The target was a bacterial acyl carrier protein.

Target sequence: MDSKLQKIFAETIGISIDKIADDLKYSSIPEWDSITHMTLIAVIEQEFDIMIDAEDVIDMNSFAKAKEIVAKYMD

Starting nanobody, numbered sequentially rather than by an antibody scheme: QVQLVESGGGLVQPGGSLRLSCAASGFTFRTSDMSWVRQAPGEGFEWVSSILRGGSVVDGDSAKGRFTTSRDDAKNTLYLQMSNLQPEDTGVYYCATIRVDDDLSPSWSWGQGTQVTVSS

Predicted complex (target, then binder):
């Protein structure tokens, strides 16, 4: 789960996979902006076959948070 | 073959209201996330809002308190109700959707846009 999510982040945001760490935050790099964020949500929903609620879309502001949120829907 | 056609733009005075529509075809609208994006003259694109499949709305800063995004899945139509419009809201408003292929390759589709002009 975590390595697949890391790959999704790297490919969608367009940065090296070794930059995808728990402390990577939304808007801390120019590559992770609002359009890329919604792209990321769509890719995550497709890969994991989940429907992320709007509150969780807003709350997904770091890679660490993304892992927590996706794990919540995988139960 | 994805087609998105915006309408409802026009000239309006400050404080006025407009309702934009986006007619969609060529994909399964009901299961797609939809977005409104705008571009002011000489500026980059600004995300206005998204409405997820299932109807949950995520608003950008420019939409909060003034714009209401909705969808009618039976009519394959996305709406943006704009109120209390100001000159800063002037721009071209685009309907957009994202498709993710089986290999997780994302692609955005955009309409032609509809012009909104707020001028006294």
């Amino acid at each position: 789960m975590d390595s697949k999510l890391q790959k999704i982040f790297a490919e969608t945001i367009g940065i090296s996979i070794d930059k995808i760490a728990d402390d990577l935050k939304y808007s801390s790099i120019p590559e992770w902006d609002s359009i890329t964020h919604m792209t990321l949500i769509a890719v995550i929903e497709q890969e994991f076959d989940i429907m992320i609620d709007a509150e969780d879309v807003i709350d997904m502001n770091s890679f660490a948070k993304a892992k927590e949120i996706v794990a919540k829907y995988m139960d | 073959q994805v087609q998105l056609v915006e309408s409802g733009g026009g000239l309006v005075q400050p404080g006025g209201s407009l309702r934009l529509s986006c007619a969609a075809s060529g994909f399964t609208f009901r299961t797609s996330d939809m977005s409104w994006v705008r571009q002011a003259p000489g500026e980059g694109f600004e995300w206005v809002s998204s409405i997820l499949r299932g109807g949950s709305v995520v608003d950008g800063d420019s939409a909060k308190g003034r714009f209401t995004t909705s969808r009618d899945d039976a009519k394959n139509t996305l709406y943006l109700q704009m109120s209390n419009l100001q000159p800063e809201d002037t721009g071209v408003y685009y309907c957009a959707t994202i498709r993710v292929d089986d290999d997780l390759s994302p692609s955005w589709s955009w309409g032609q846009g509809t012009q909104v002009t707020v001028s006294s």

All structures and outcomes here were computed, and none was confirmed by experiment.

The first trial changed the binder's G to A at position 54, in CDR2, and I to K at position 98, in CDR3. The variant underperformed the starting design in silico. Neither had a reliable binding pose, so no contact could explain the difference, and the starting design remained the parent.

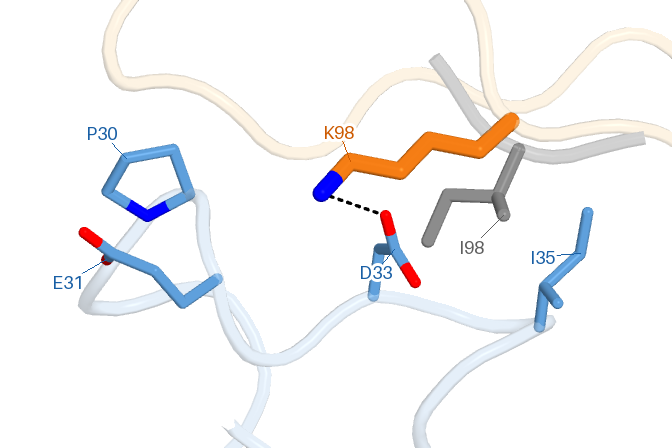
I to K at position 98 near target P30, E31, D33 and I35, with the old binder laid onto the new pose (old side chain gray, new one orange, target blue). In every panel, a dashed line is a polar contact in that particular model; the text goes by what most predictions agree on, which may be fewer bonds.

With G to R at position 54 alone, predicted binding was about the same. The binder still had no dependable placement on the target, leaving the arginine without an identifiable partner. The mutation was set aside.

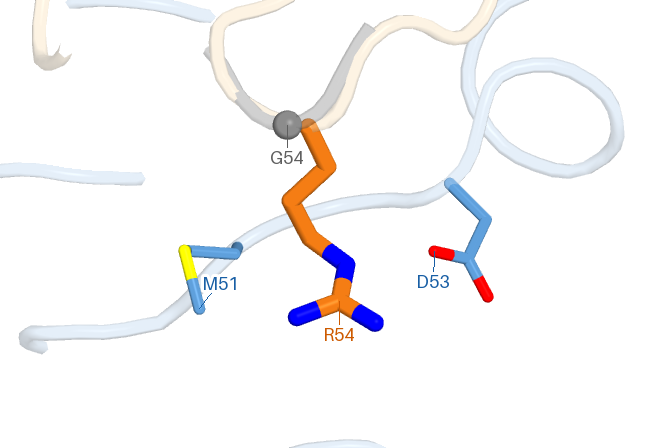
G to R at position 54, with target M51 and D53.

The mutation I to V at position 98 outperformed the parent in silico. A credible pose emerged, in which V98 lay against target T39 and its backbone formed a hydrogen bond with target Q46. Valine keeps the branched, nonpolar character of isoleucine with one carbon fewer, which may have let CDR3 settle against this helix. This design became the parent.

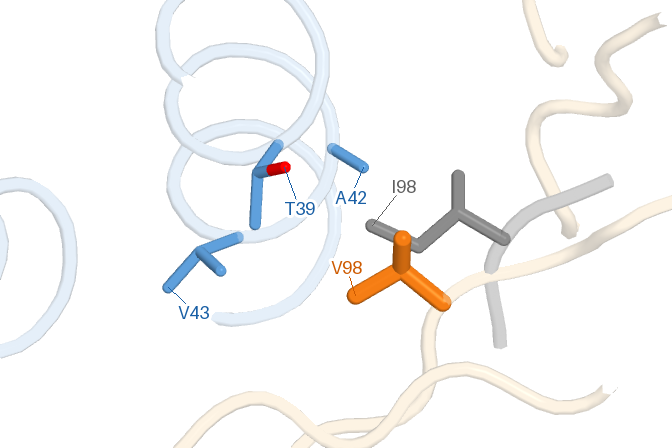
I to V at position 98, with target T39, A42 and V43.

Changing D to N at position 101, in CDR3, gave an expected stronger binder and was carried forward. Neither side chain touched the target consistently, and binder P106 lost its contact with target V43, so the contacts did not explain the gain. Removing a negative charge may have helped against an acidic protein.

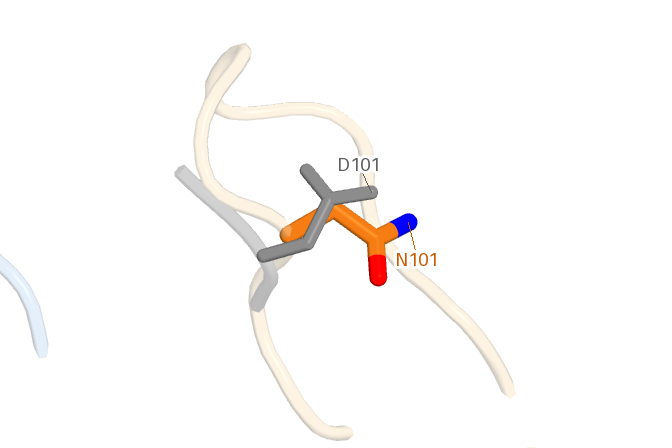
D to N at position 101, with no target residue close enough to be drawn.

L to R at position 104, also in CDR3, underperformed by a wide margin in silico and was rejected. The leucine had rested against target K4, K7 and E47, and with arginine the pose became uncertain. The site probably needed a nonpolar group against the hydrocarbon stems of these residues, and the lysines may have repelled a positive charge.

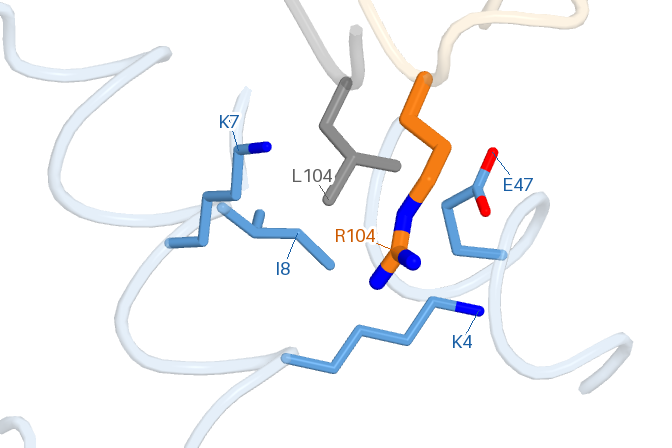
L to R at position 104, with the variant laid onto the earlier design's pose beside target K4, K7, I8 and E47.

The next trial paired L to Y at position 52, in CDR2, with S to K at position 105, in CDR3. The result was an expected weaker binder. L52 had touched target I41, whereas Y52 met target V57, and K105 lost the serine's faint contact with target E11. The pose shifted: CDR3 gained contacts with target I35, A42 and Q46, but binder D33 left target A42 and binder R53 lost its packing and hydrogen bond with target E45. The aromatic ring may have forced this movement, though neither mutation was tested alone. The parent stayed.

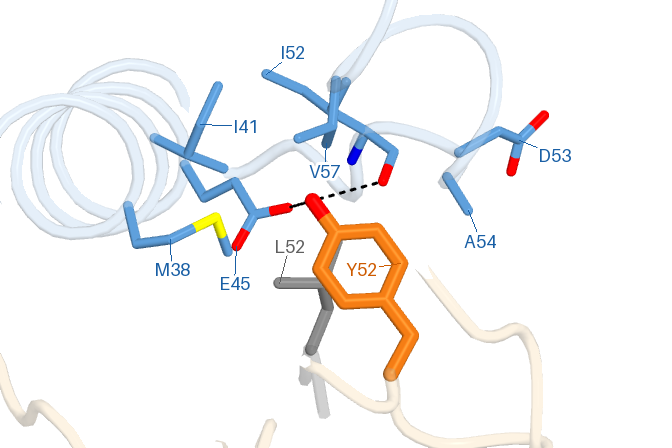
L to Y at position 52, with target residues including M38, I41, A54 and V57.

D to I at position 33, in CDR1, together with L to M at position 52, outperformed the parent in silico. D33 had touched target A42 while holding its negative charge near target E45. Isoleucine removed that pairing and covered target M38 as well as A42. The flexible M52 exchanged the leucine's contact with target I41 for M38, A54 and V57. Binder W47, S50 and R53 gained contacts with target I35, M38 and M51, respectively, although R53 gave up its links to target E45 and D49. A better match to the nonpolar surface was a plausible cause, but the credit could not be divided. Both mutations were kept.

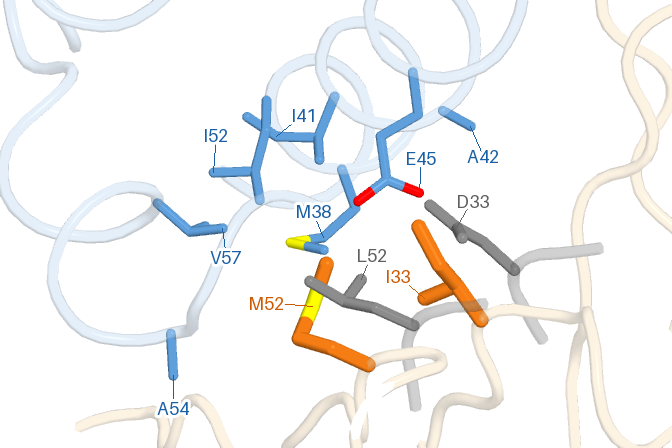
D to I at position 33 and L to M at position 52, with target residues including M38, A42, E45, A54 and V57.

Combining I to V at position 33 with V to I at position 98 produced an expected weaker binder, and the parent was retained. The shorter V33 kept target A42 but no longer reached M38, while I98 pressed against target T39 and A42, which valine had only grazed. In CDR2, R53 moved from target M51 back to E45, M52 lost target V57, and S56 lost its hydrogen bond to the backbone of target A54. Closer packing at one position had evidently not ensured a better fit overall.

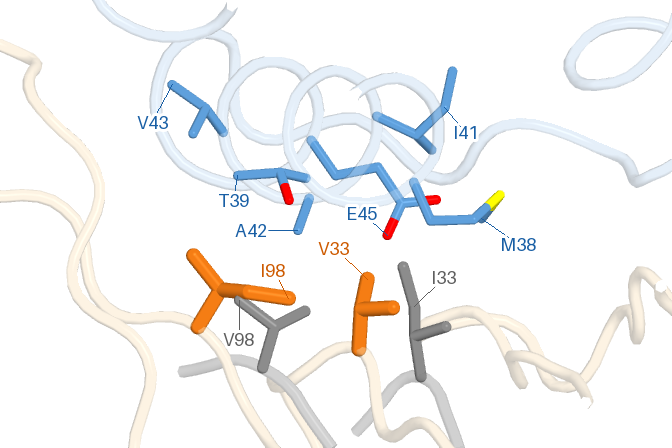
I to V at position 33 and V to I at position 98, with target residues including M38, T39 and A42.

After V to Y at position 100, in CDR3, the design was expected to be a much weaker binder. The valine had nestled against target A42, V43 and Q46, whereas the tyrosine variant had no reliable pose. That stretch of helix probably offered too little room for an aromatic ring, and V100 stayed.

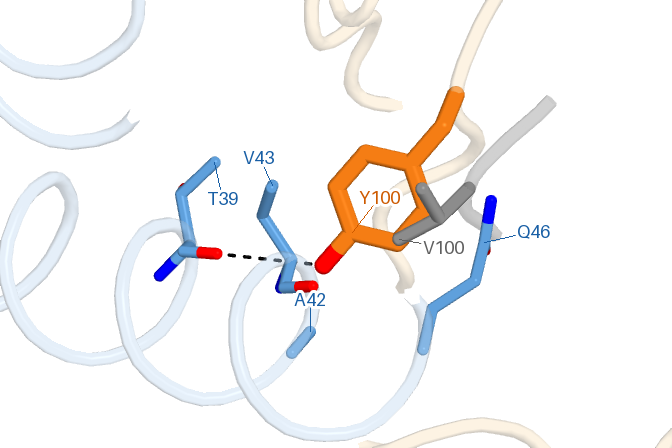
V to Y at position 100, with target T39, A42, V43 and Q46.

G to R at position 54 was then tried on the current parent, and outperformed it in silico. Glycine had only brushed target M51. Arginine lay along that methionine and formed a salt bridge with target D53, suiting the loop with both its hydrocarbon stem and its charged tip. The same mutation had been neutral earlier, which suggested that it needed an established pose to be useful. It was carried forward.

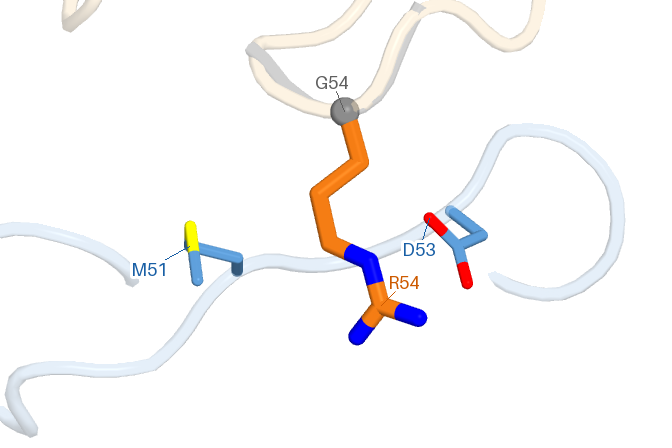
G to R at position 54, with target M51 and D53.

R to Q at position 99, in CDR3, left the design level with the parent in silico. Neither residue made a persistent contact with the target, consistent with a charge that contributed little to recognition. The parent kept R99.

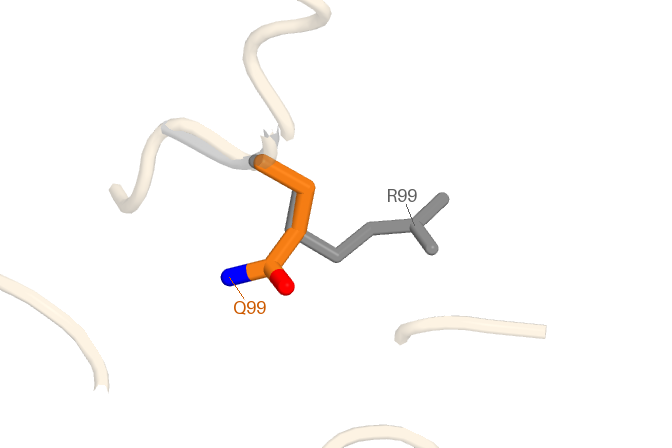
R to Q at position 99, with no target residue close enough to be drawn.

A trial of R to A at position 53, in CDR2, with P to A at position 106, in CDR3, made little difference to predicted binding. A53 kept the arginine's contact with target M51 but lost its salt bridge to target E45 and its hydrogen bond to the backbone of target I50. Proline had sat firmly against target T39, whereas A106 only skimmed T39 and V43. Meanwhile, binder T31 gained target M51, and binder V98 gained target T39 and A42. Gains and losses may have cancelled, and the pair was not adopted.

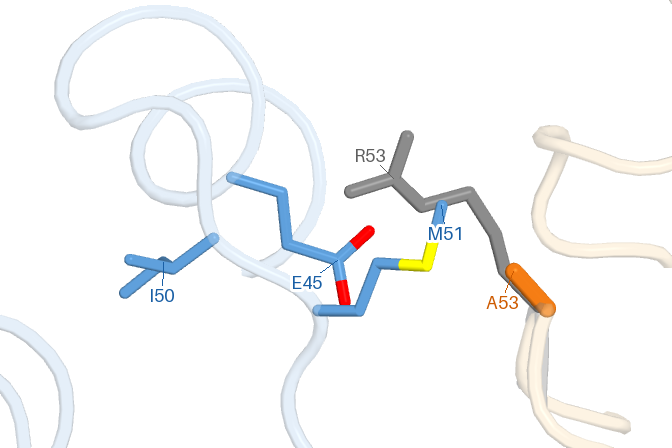
R to A at position 53, with target E45, I50 and M51.

When R to A at position 53 was paired instead with S to N at position 105, the design outperformed the parent in silico. A53 again gave up the polar links and kept target M51, while neither residue at 105 made steady contact. Binder T31, V98 and P106 gained packing against target M51, A42 and V43, respectively. The smaller residue at 53 may have allowed closer seating, with the retained proline supporting CDR3, but an indirect effect of N105 could not be excluded. Both mutations entered the parent.

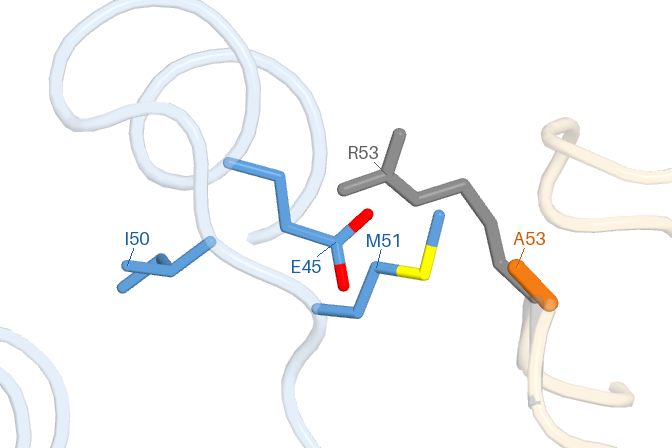
R to A at position 53, with target E45, I50 and M51.

I to K at position 33 gave an expected much weaker binder and was discarded. Lysine preserved the isoleucine's contacts with target M38, I41 and A42 and added a salt bridge to target E45, while binder A53 lost target M51. The ion pair probably could not repay the cost of drawing a charge out of water onto a nonpolar patch.

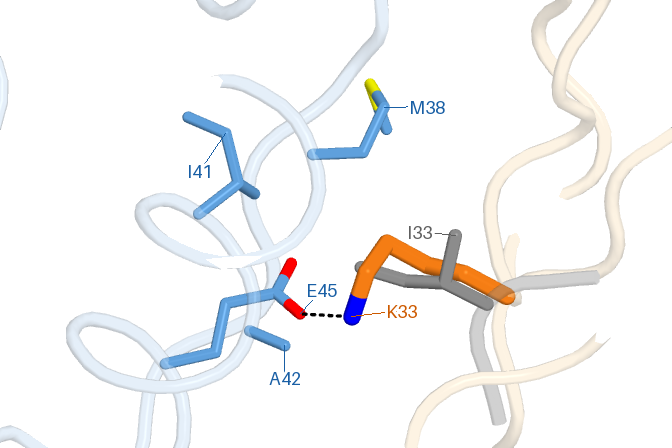
I to K at position 33, with target M38, I41, A42 and E45.

V to Y at position 58, in CDR2, accompanied by N to R at position 101, greatly underperformed in silico. Valine had fitted against target A54, V57 and I58. Tyrosine kept V57 and I58 and reached target H37 and M38, but left A54. R101 lost the asparagine's slight contact with target Q46, and binder L104 also parted from Q46. Either the bulky ring or the new charge could have disturbed the fit, and neither was kept.

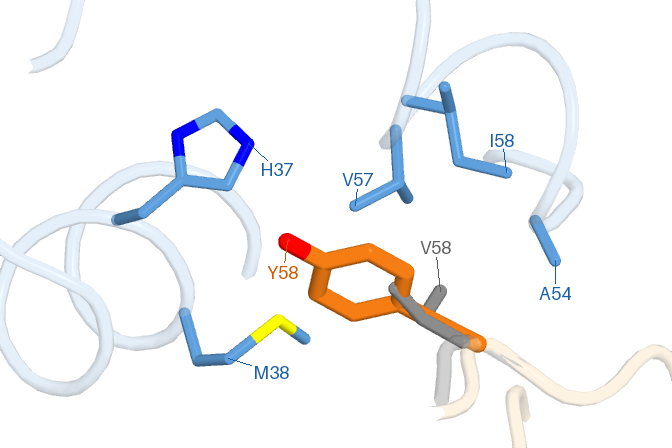
V to Y at position 58, with target H37, M38, A54, V57 and I58.

With S to N at position 56, in CDR2, the variant was expected to be a far weaker binder. Serine had both touched target A54 and formed a hydrogen bond with its backbone, and asparagine kept only the packing. Binder T31 and A53 also lost target M51, and binder I33 lost target I41. The short hydroxyl probably held the loop at a distance that the longer amide could not match. The parent was unchanged.

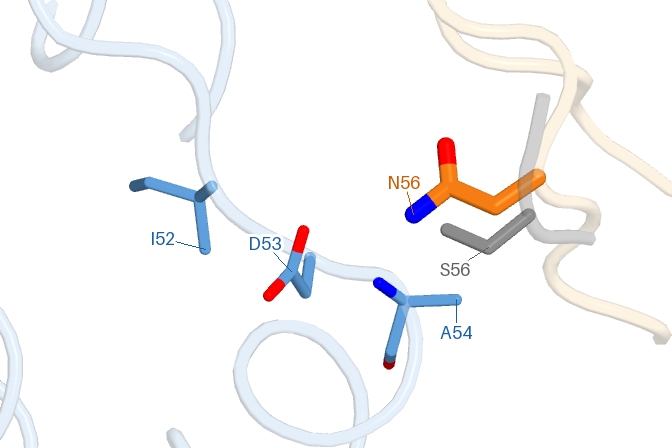
S to N at position 56, with target I52, D53 and A54.

The best design overall carried I33, M52, A53, R54, V98, N101 and N105. It far outperformed the starting nanobody in silico and had a confidently predicted interface.

Final sequence: QVQLVESGGGLVQPGGSLRLSCAASGFTFRTSIMSWVRQAPGEGFEWVSSIMARGSVVDGDSAKGRFTTSRDDAKNTLYLQMSNLQPEDTGVYYCATVRVNDDLNPSWSWGQGTQVTVSS

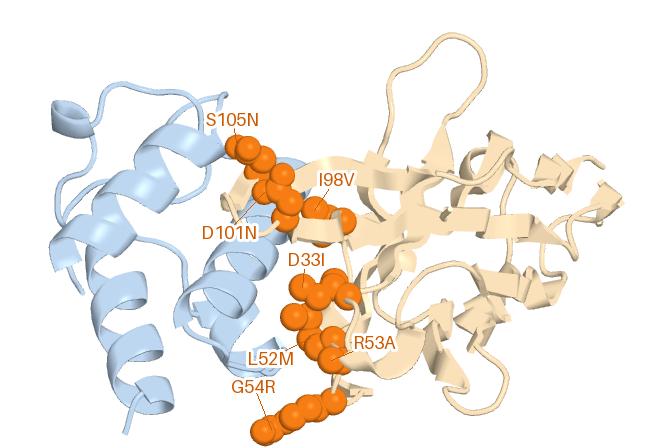
The final complex, with the target pale blue, the binder pale orange and the side chains that differ from the start as orange spheres.

The predictions favored closely fitted, mostly nonpolar coverage of the target's helices. Binder I33 covered target M38, I41 and A42, while M52 and V58 extended the patch over target A54, V57 and I58. Binder W47, S50 and W108 also met target M38, with W108 forming a hydrogen bond to target T39. Along the same helix, CDR3 was best served by compact valines at 98 and 100, leucine at 104 and probably proline at 106. Around target M51 to A54, the favored binder had T31 and a small A53 against M51, arginine at 54 to pair with D53, and serine at 56 to bond with the backbone of A54.

The predictions argued against charged residues at binder positions 33 and 104, even where a salt bridge formed at 33, against an aromatic ring at 100, and against a longer side chain at 56. Tyrosine at 52 or 58 was also suspect, although each was tested only alongside another mutation.